User: My target is an HTH arsR-type domain-containing protein, and I have a 74-residue minibinder for it.

Target: MTEADIFKALADPTRRKVFERLAGGSLNASALRDGLEISQPAMSQHLSVLRAAGLVREQRQGRFVNYEVDPDGIVAIGAWLARYRAYWPKRMEALADLLKDMDQ

Starting binder: SEEEWIEKFKRKMRKAARKALEGVETEEELEMLFIYMLAVALEAARGRSLRAFVRALVRAMDVYEELQELFERR

This is the structural model for those sequences.
């Protein structure tokens, strides 16, 4: 799994919504489709892309397949981004200042 | 509440990222800005739930899409 794979998987706004919904808990594909106005095959394809990128994994519950955020994908994102923490160009100072505002 | 936190984060991220965009001249610099936005999302959500972390990443990516549109209009 590479950084490019992760970013491509989340370039689609609908896939970002699906990923966010799964962060709230395990869901099956039918529940994920609720309110998104996409077909079952389209949802299946979105989930396939997220799984291939390592962001989502399947969880079996008997005959049903649920989906959840894959913690290994989150760890991989963090490890990759750690390479960039040591350096803050002056033009990125506004981003660094955001962290001070969010400490509360 | 977590809802208040994520709305504050998105608002602050949008403002900070648009300010940082003023110094960006190339696509390579825009990609570096994106990487820093994700790094900030990760750090801001530190010590919070997995849900908060994912939502912060998603919000940063939503903001980045806005930046791409602004950059392309230059």

Where does the binder sit?

Expert: On a mostly helical surface. Binder helix 1 lies along target A94 to M102, helix 2 meets target F7 and the region around W80 to L99, and helix 3 reaches target R16, E20 and I74. All the structures and outcomes here are computed predictions about this interface, not measurements.

User: Binder R59 forms a salt bridge with target E20. I'm worried R59Y might wreck binding. Should I be?

Expert: No, it is predicted to enhance it, making this variant the running best. The tyrosine has no steady target contact, but binder L38 gains target W80 and binder V58 gains target E20, so the benefit may be indirect.

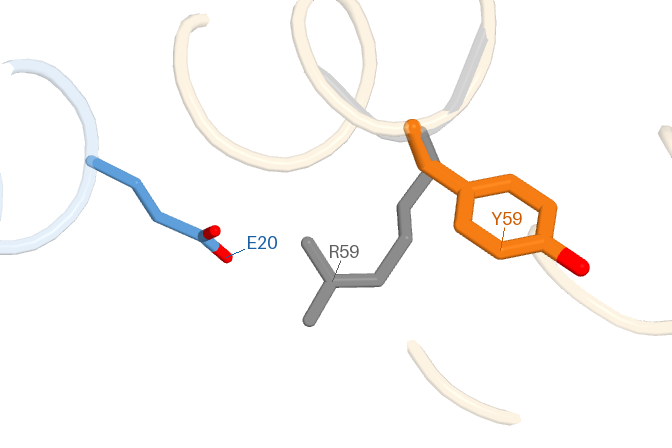
R59Y beside target E20, with the old side chain gray, the new one orange and the target's residues blue. These views use one predicted model apiece and draw its polar contacts as dashes; the description keeps to bonds found in a majority of the models.

User: Binder L33 touches target M92, F34 touches target F7, and L42 touches target G78 and L81. Suppose someone swapped in L33M/F34G/L42A. Would that be an upgrade?

Expert: Yes, a predicted upgrade, and all three mutations carry forward. M33 keeps target M92, G34 only grazes target F7, and A42 meets target I77. Less bulk may let helix 2 settle differently, as binder E31 now reaches target F7 and binder A39 reaches target L81. No single mutation can take the credit.

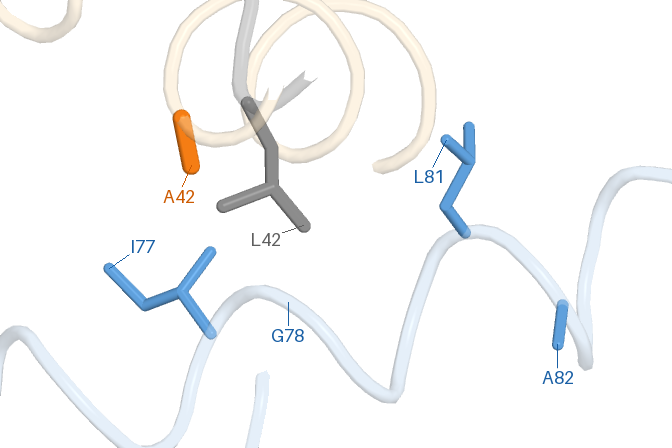
L42A with target I77, G78, L81 and A82.

User: Binder Y36 rests against target Y84 and M92. Tell me whether Y36L affects binding.

Expert: It doesn't appear to in the predictions, so the running best stays. Leucine keeps both contacts and adds target W88 and P89, suggesting that this patch doesn't require an aromatic ring.

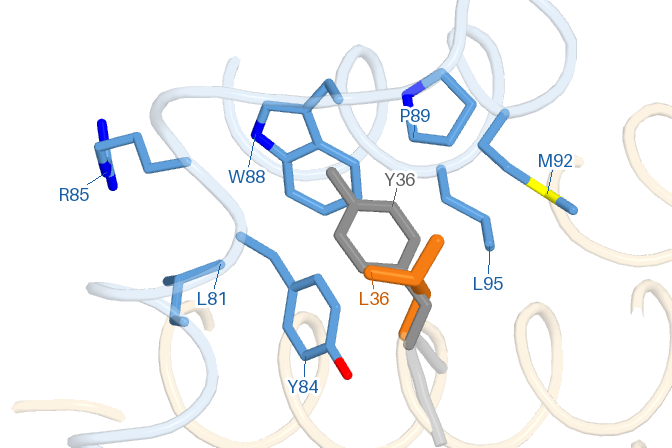
Y36L among target Y84, W88, P89 and M92.

User: Binder K12 touches target L98 and M102 and pairs with D101, while binder A16 touches target A94 and L95. Should I worry about K12H/A16V?

Expert: No, predicted binding holds level, and neither is kept. H12 retains the packing and hydrogen-bonds to target D101, perhaps compensating for the salt bridge. V16 adds target L98.

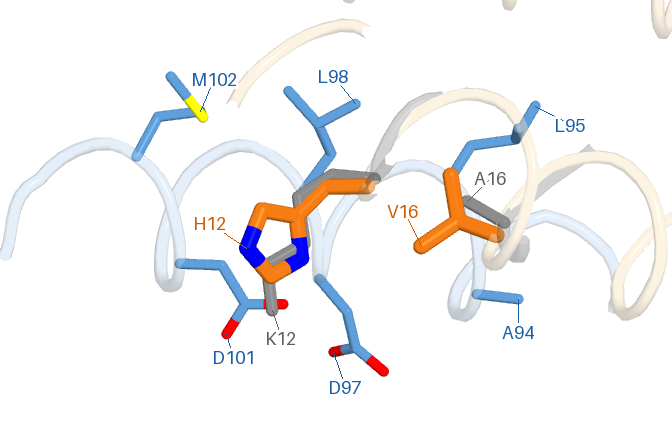
K12H/A16V with target A94, L95, L98, D101 and M102.

User: Binder F53 leans on target I74, and binder Y59 has no steady partner. Would F53Q/Y59R be an upgrade?

Expert: Yes, modelled binding improves, and this becomes the running best. Q53 still meets target I74, R59 regains its salt bridge with target E20, and binder M32 and Y36 pick up target W80. Since removing R59 helped earlier, glutamine may be the useful change, but no variant isolates it.

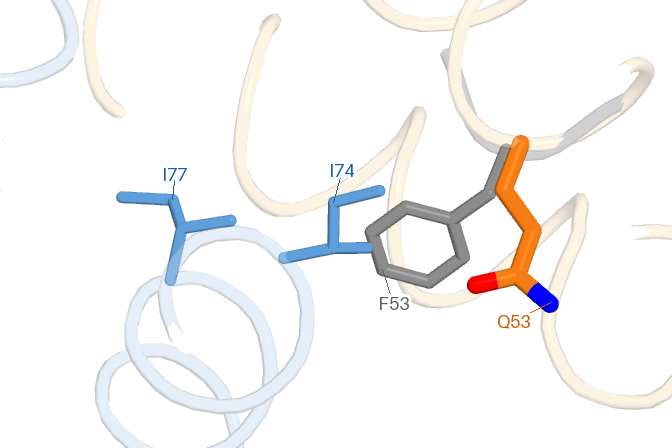
F53Q beside target I74 and I77.

User: Binder F9 lies against target L98 and M102, and binder E31 against target F7. Tell me whether F9K/E31M affects binding.

Expert: It seems to: predicted binding weakens, so the pair is dropped. M31 keeps target F7, but K9 only brushes target D101, and binder W5 and K8 lose target M102. A charged side chain probably suits that nonpolar patch poorly.

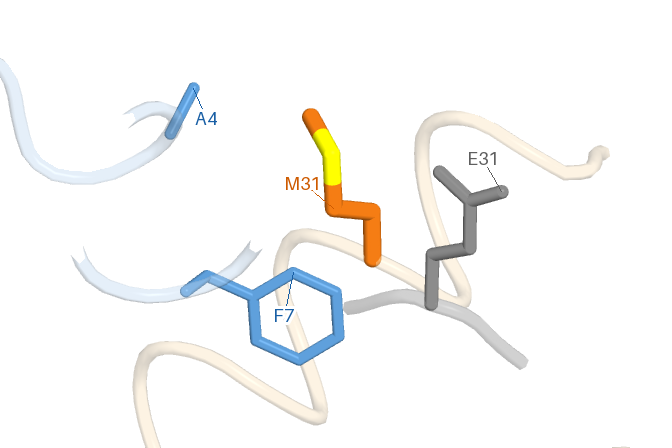
E31M beside target A4 and F7.

User: Binder G23 grazes target R91, binder E29 forms a salt bridge with it, and binder Y64 touches target F7. I'm worried G23Q/E29W/Y64M might wreck binding. Should I be?

Expert: No, it seems to leave predicted binding alone, and the running best stands. Q23 and W29 both lie against target R91, W29 adds target P89, and M64 keeps target F7. New packing may offset the lost charge pair.

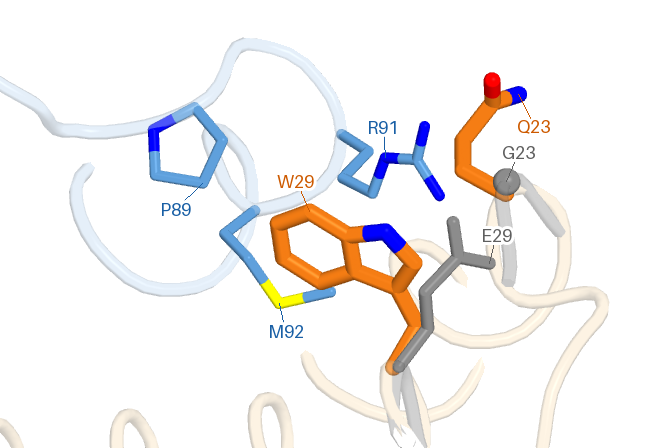
G23Q/E29W with target P89, R91 and M92.

User: Binder K8 touches target M102, and binder R59 pairs with target E20. Suppose someone swapped in K8R/R59K. An upgrade?

Expert: No, more of a wash in the predictions, so neither carries forward. R8 adds a hydrogen bond to the backbone of target D101, while K59 hardly reaches target E20. The salt bridge from position 59 again looks dispensable.

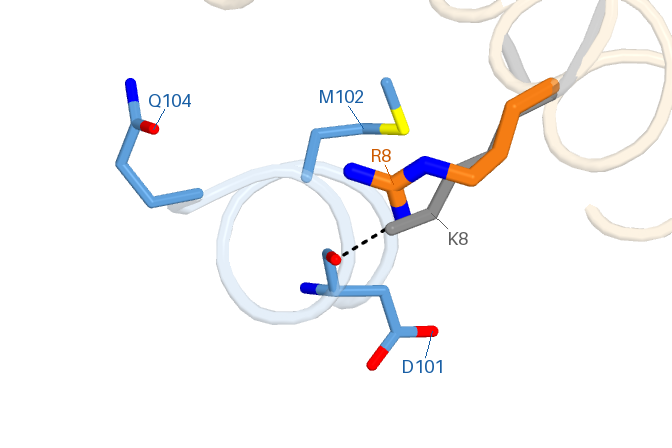
K8R near target D101, M102 and Q104.

User: Binder A17 skims target L95, and binder A39 sits against target W80 and L81. Does A17G/A39L affect binding?

Expert: Not appreciably as modelled, so both alanines stay. G17 still skims target L95, and L39 adds target I77 and Y84. Binder M32, I35 and Y36 all lose target W80, however, so the larger side chain may just trade contacts.

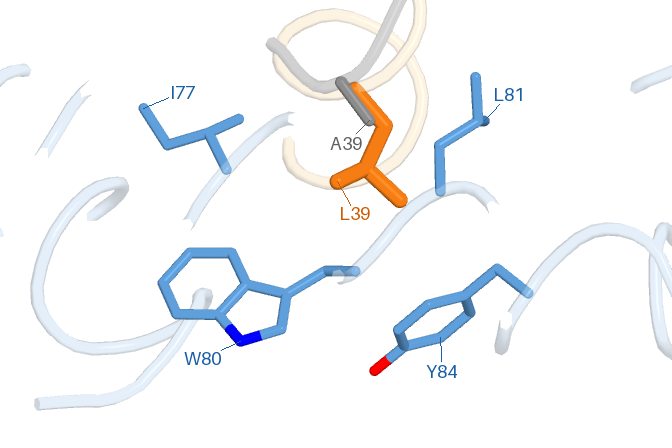
A39L among target I77, W80, L81 and Y84.

User: Binder W5 and F9 share target M102, F9 also meets target L98, and binder A17 grazes target L95. Should I worry about W5F/F9L/A17K?

Expert: Yes, binding is predicted to worsen, and the variant is set aside. F5 keeps target M102, but L9 scarcely reaches it, and K17 has no steady contact. Both variants replacing binder F9 fare worse, hinting that its ring matters, though each includes other mutations.

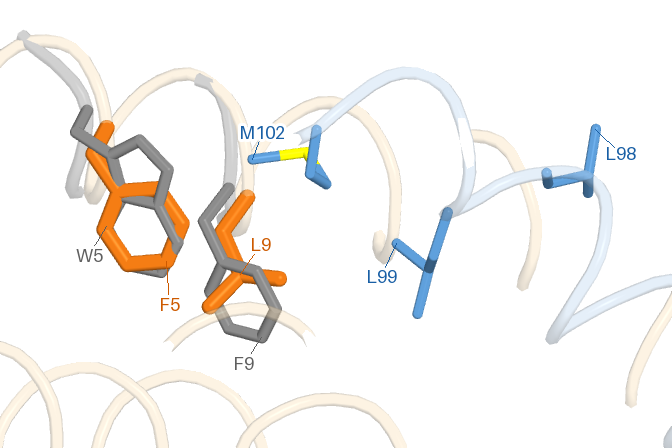
W5F/F9L with target L98, L99 and M102.

User: In the running best, binder Y36 touches target W80, W88, P89 and M92. Would Y36F be an upgrade?

Expert: No, a predicted wash, so tyrosine stays. Phenylalanine gives up target P89 and gains L81 and L95. The hydroxyl apparently contributes little.

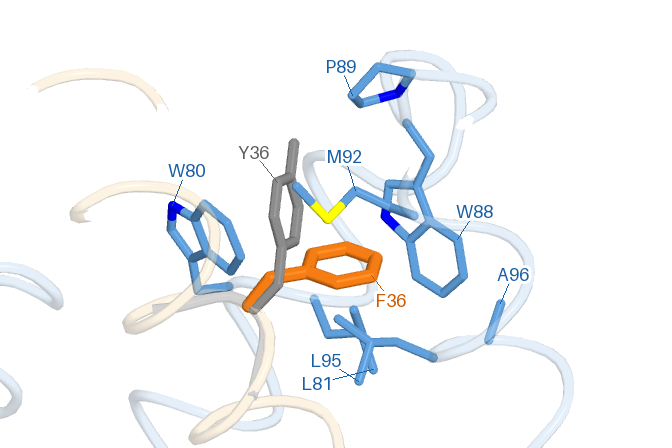
Y36F among target W80, L81, W88, P89, M92 and L95.

User: Binder K8 rests on target M102. Tell me whether K8I affects binding.

Expert: It isn't predicted to, and lysine remains. Isoleucine makes only glancing contact with target M102, which suggests that packing from this position matters little.

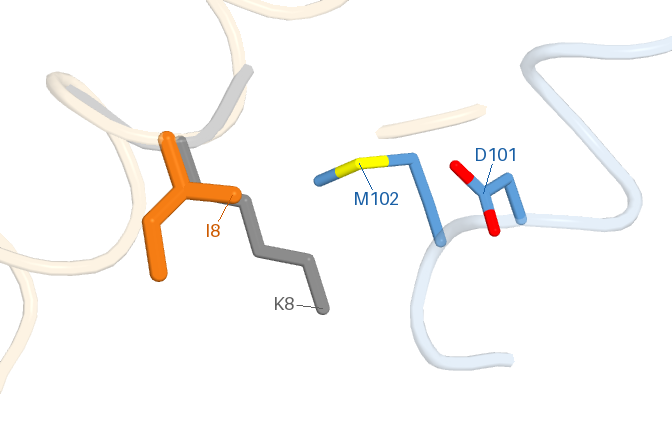
K8I near target D101 and M102.

User: Binder E29 both packs against target R91 and pairs with its charge. I'm worried E29D might wreck binding. Should I be?

Expert: No, computed binding is about the same, leaving the running best unchanged. The shorter aspartate loses the packing but keeps the salt bridge, so the extra length seems unnecessary.

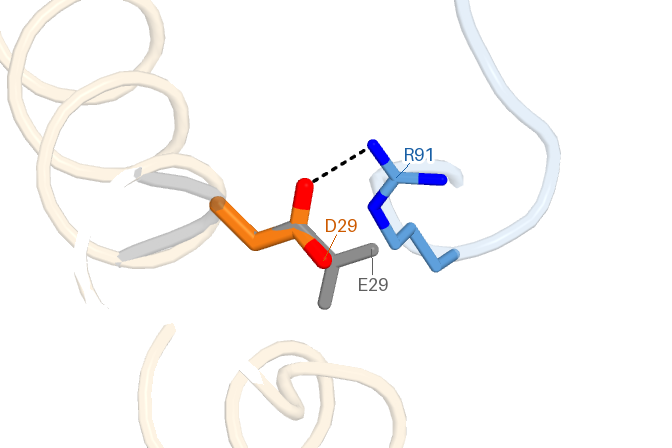
E29D beside target R91.

User: Binder Y36 touches target W80, W88, P89 and M92, binder L38 touches target I6 and F7, and binder V58 touches target R16 and E20. Suppose someone swapped in Y36F/L38Y/V58T. An upgrade?

Expert: No, a large predicted downgrade, and it is discarded. Y38 hydrogen-bonds to the backbone of target I6 and adds target L10 and I77, while T58 hydrogen-bonds to target E20. Binder E31 loses target F7, and binder M32 loses target W80. Y36F alone is neutral, so suspicion falls on extra bulk at 38 or polarity at 58: new hydrogen bonds may not repay the cost of burying hydroxyls.

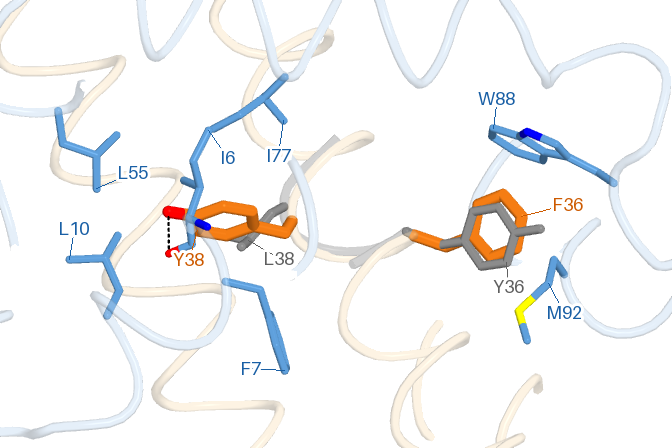
Y36F/L38Y with target I6, F7, L10, I77, W88 and M92.

User: Binder E25 sits in a loop without steady target contact, M32 touches target W80, and Y36 spans target W80, W88, P89 and M92. Does E25D/M32E/Y36H affect binding?

Expert: The predictions show little difference, so none is adopted. D25 stays unengaged, E32 trades target W80 for a salt bridge with target R91, and H36 loses only target P89. The gain and losses may cancel.

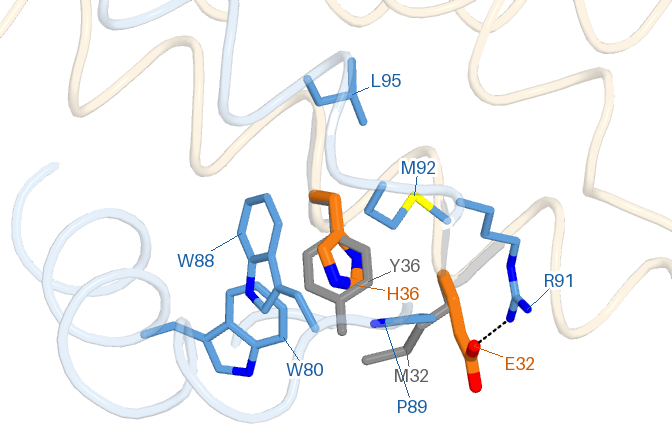
M32E/Y36H with target W80, W88, P89, R91 and M92.

User: Binder A16 nestles against target A94, L95 and L98, and binder L38 against target I6 and F7. Should I worry about A16W/L38I?

Expert: Yes, binding is expected to weaken, and the running best holds. W16 hydrogen-bonds to the backbone of target R91 and touches target M92 and L95, while I38 exchanges target I6 for W80. Binder F9 and M13 both lose target L98, so the bulky tryptophan may displace helix 1.

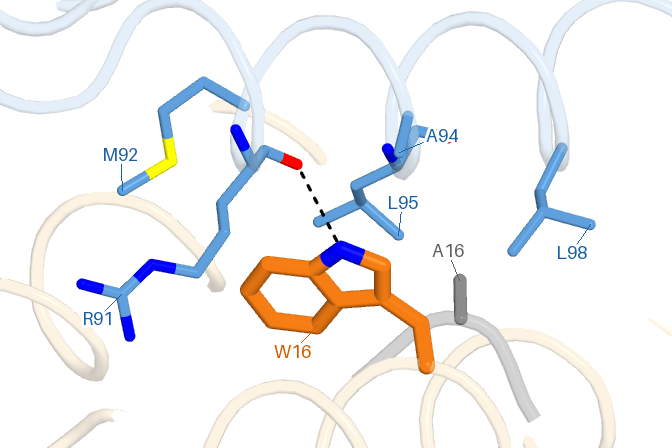
A16W among target R91, M92, A94, L95 and L98.

User: Binder M37 touches target L95, binder R55 forms a salt bridge with target E20, and binder Y64 touches target F7. Would M37L/R55N/Y64I be an upgrade?

Expert: No, predicted binding falls sharply, so none is kept. L37 only brushes target M92 and L95, N55 touches target E20 without a salt bridge, and I64 keeps target F7. Binder F9 and M13 also lose target L98. The missing charge pair and looser packing are both plausible causes, and this variant can't separate them.

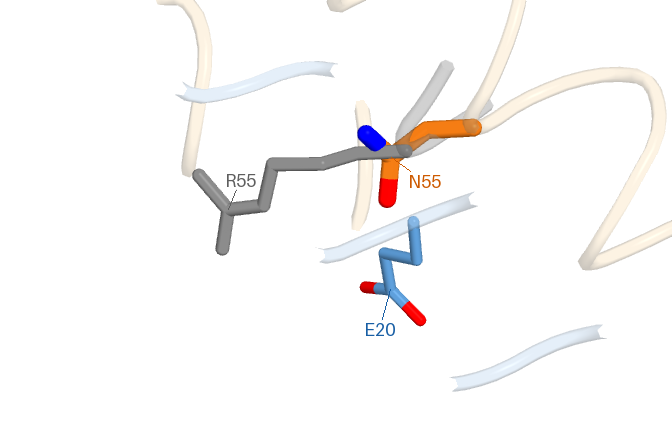
R55N beside target E20.

User: Binder W5 touches target M102, binder Q53 touches target I74, and binder R59 pairs with target E20. Tell me whether W5I/Q53F/R59Y affects binding.

Expert: It seems to: modelled binding weakens, and the variant is dropped. I5 barely reaches target M102, F53 keeps target I74, and Y59 has no steady contact. Binder M32 and Y36 lose target W80. This undoes the favorable F53Q/Y59R pair while shrinking position 5, and either could contribute.

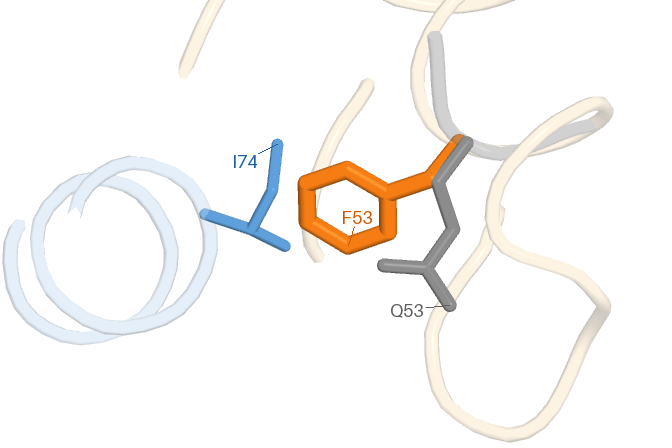
Q53F beside target I74.

User: Binder E29 pairs with target R91, and binder I35 touches target E3, A4, F7 and W80. I'm worried E29D/I35K might wreck binding. Should I be?

Expert: No, predicted binding is little changed, and the running best stays. D29 keeps the salt bridge, and K35 still lies against target F7 and W80, probably using the nonpolar stretch of its side chain.

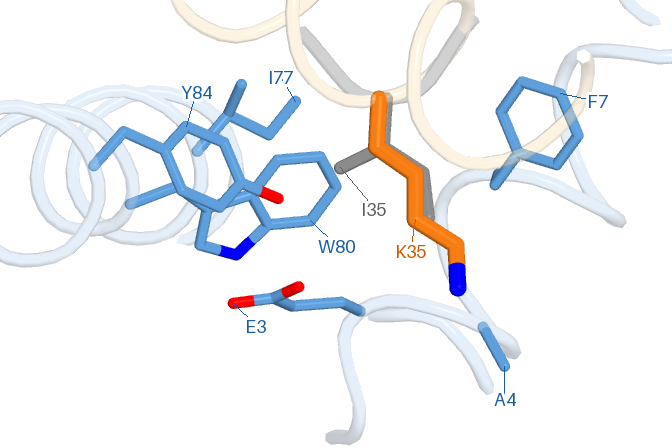
I35K with target E3, A4, F7 and W80.

User: Which design is best overall?

Expert: The one carrying L33M/F34G/L42A/F53Q, with binder R59 back as it began. Its predicted binding is far better than the start's, and its interface is modelled with confidence.

Final binder: SEEEWIEKFKRKMRKAARKALEGVETEEELEMMGIYMLAVAAEAARGRSLRAQVRALVRAMDVYEELQELFERR

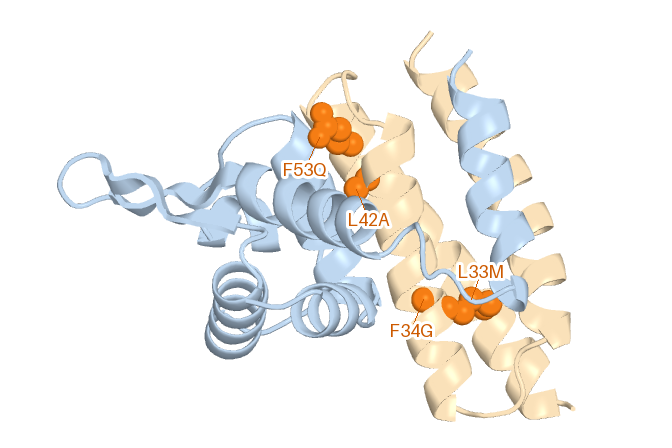
The whole final complex, with the target pale blue, the binder pale orange and side chains that differ from the start as orange spheres.

User: So what does this target want from a binder?

Expert: The predictions favor broad nonpolar packing with charge pairs alongside, though most of the evidence comes from grouped mutations. On binder helix 1, they favor aromatic W5 and F9 over the target's L98 and M102 patch, and a small residue at 16.

On binder helix 2, they favor methionines at 33 and 37 against target M92 and L95, leucine at 38 against target I6 and F7, and small residues at 34 and 42. On helix 3, they favor glutamine at 53 beside target I74, arginine at 55 facing target E20, and valine at 58. Binder D62 and E65 pair with target R16, though no variant tests them.

Binder positions 8, 29, 36 and 59 appear tolerant. The changes to avoid are those found in variants with weaker predicted binding, chiefly losing the ring at binder 5 or 9, placing a large aromatic at 16 or 38, making 58 polar, and giving up the methionine at 37 or the charge at 55.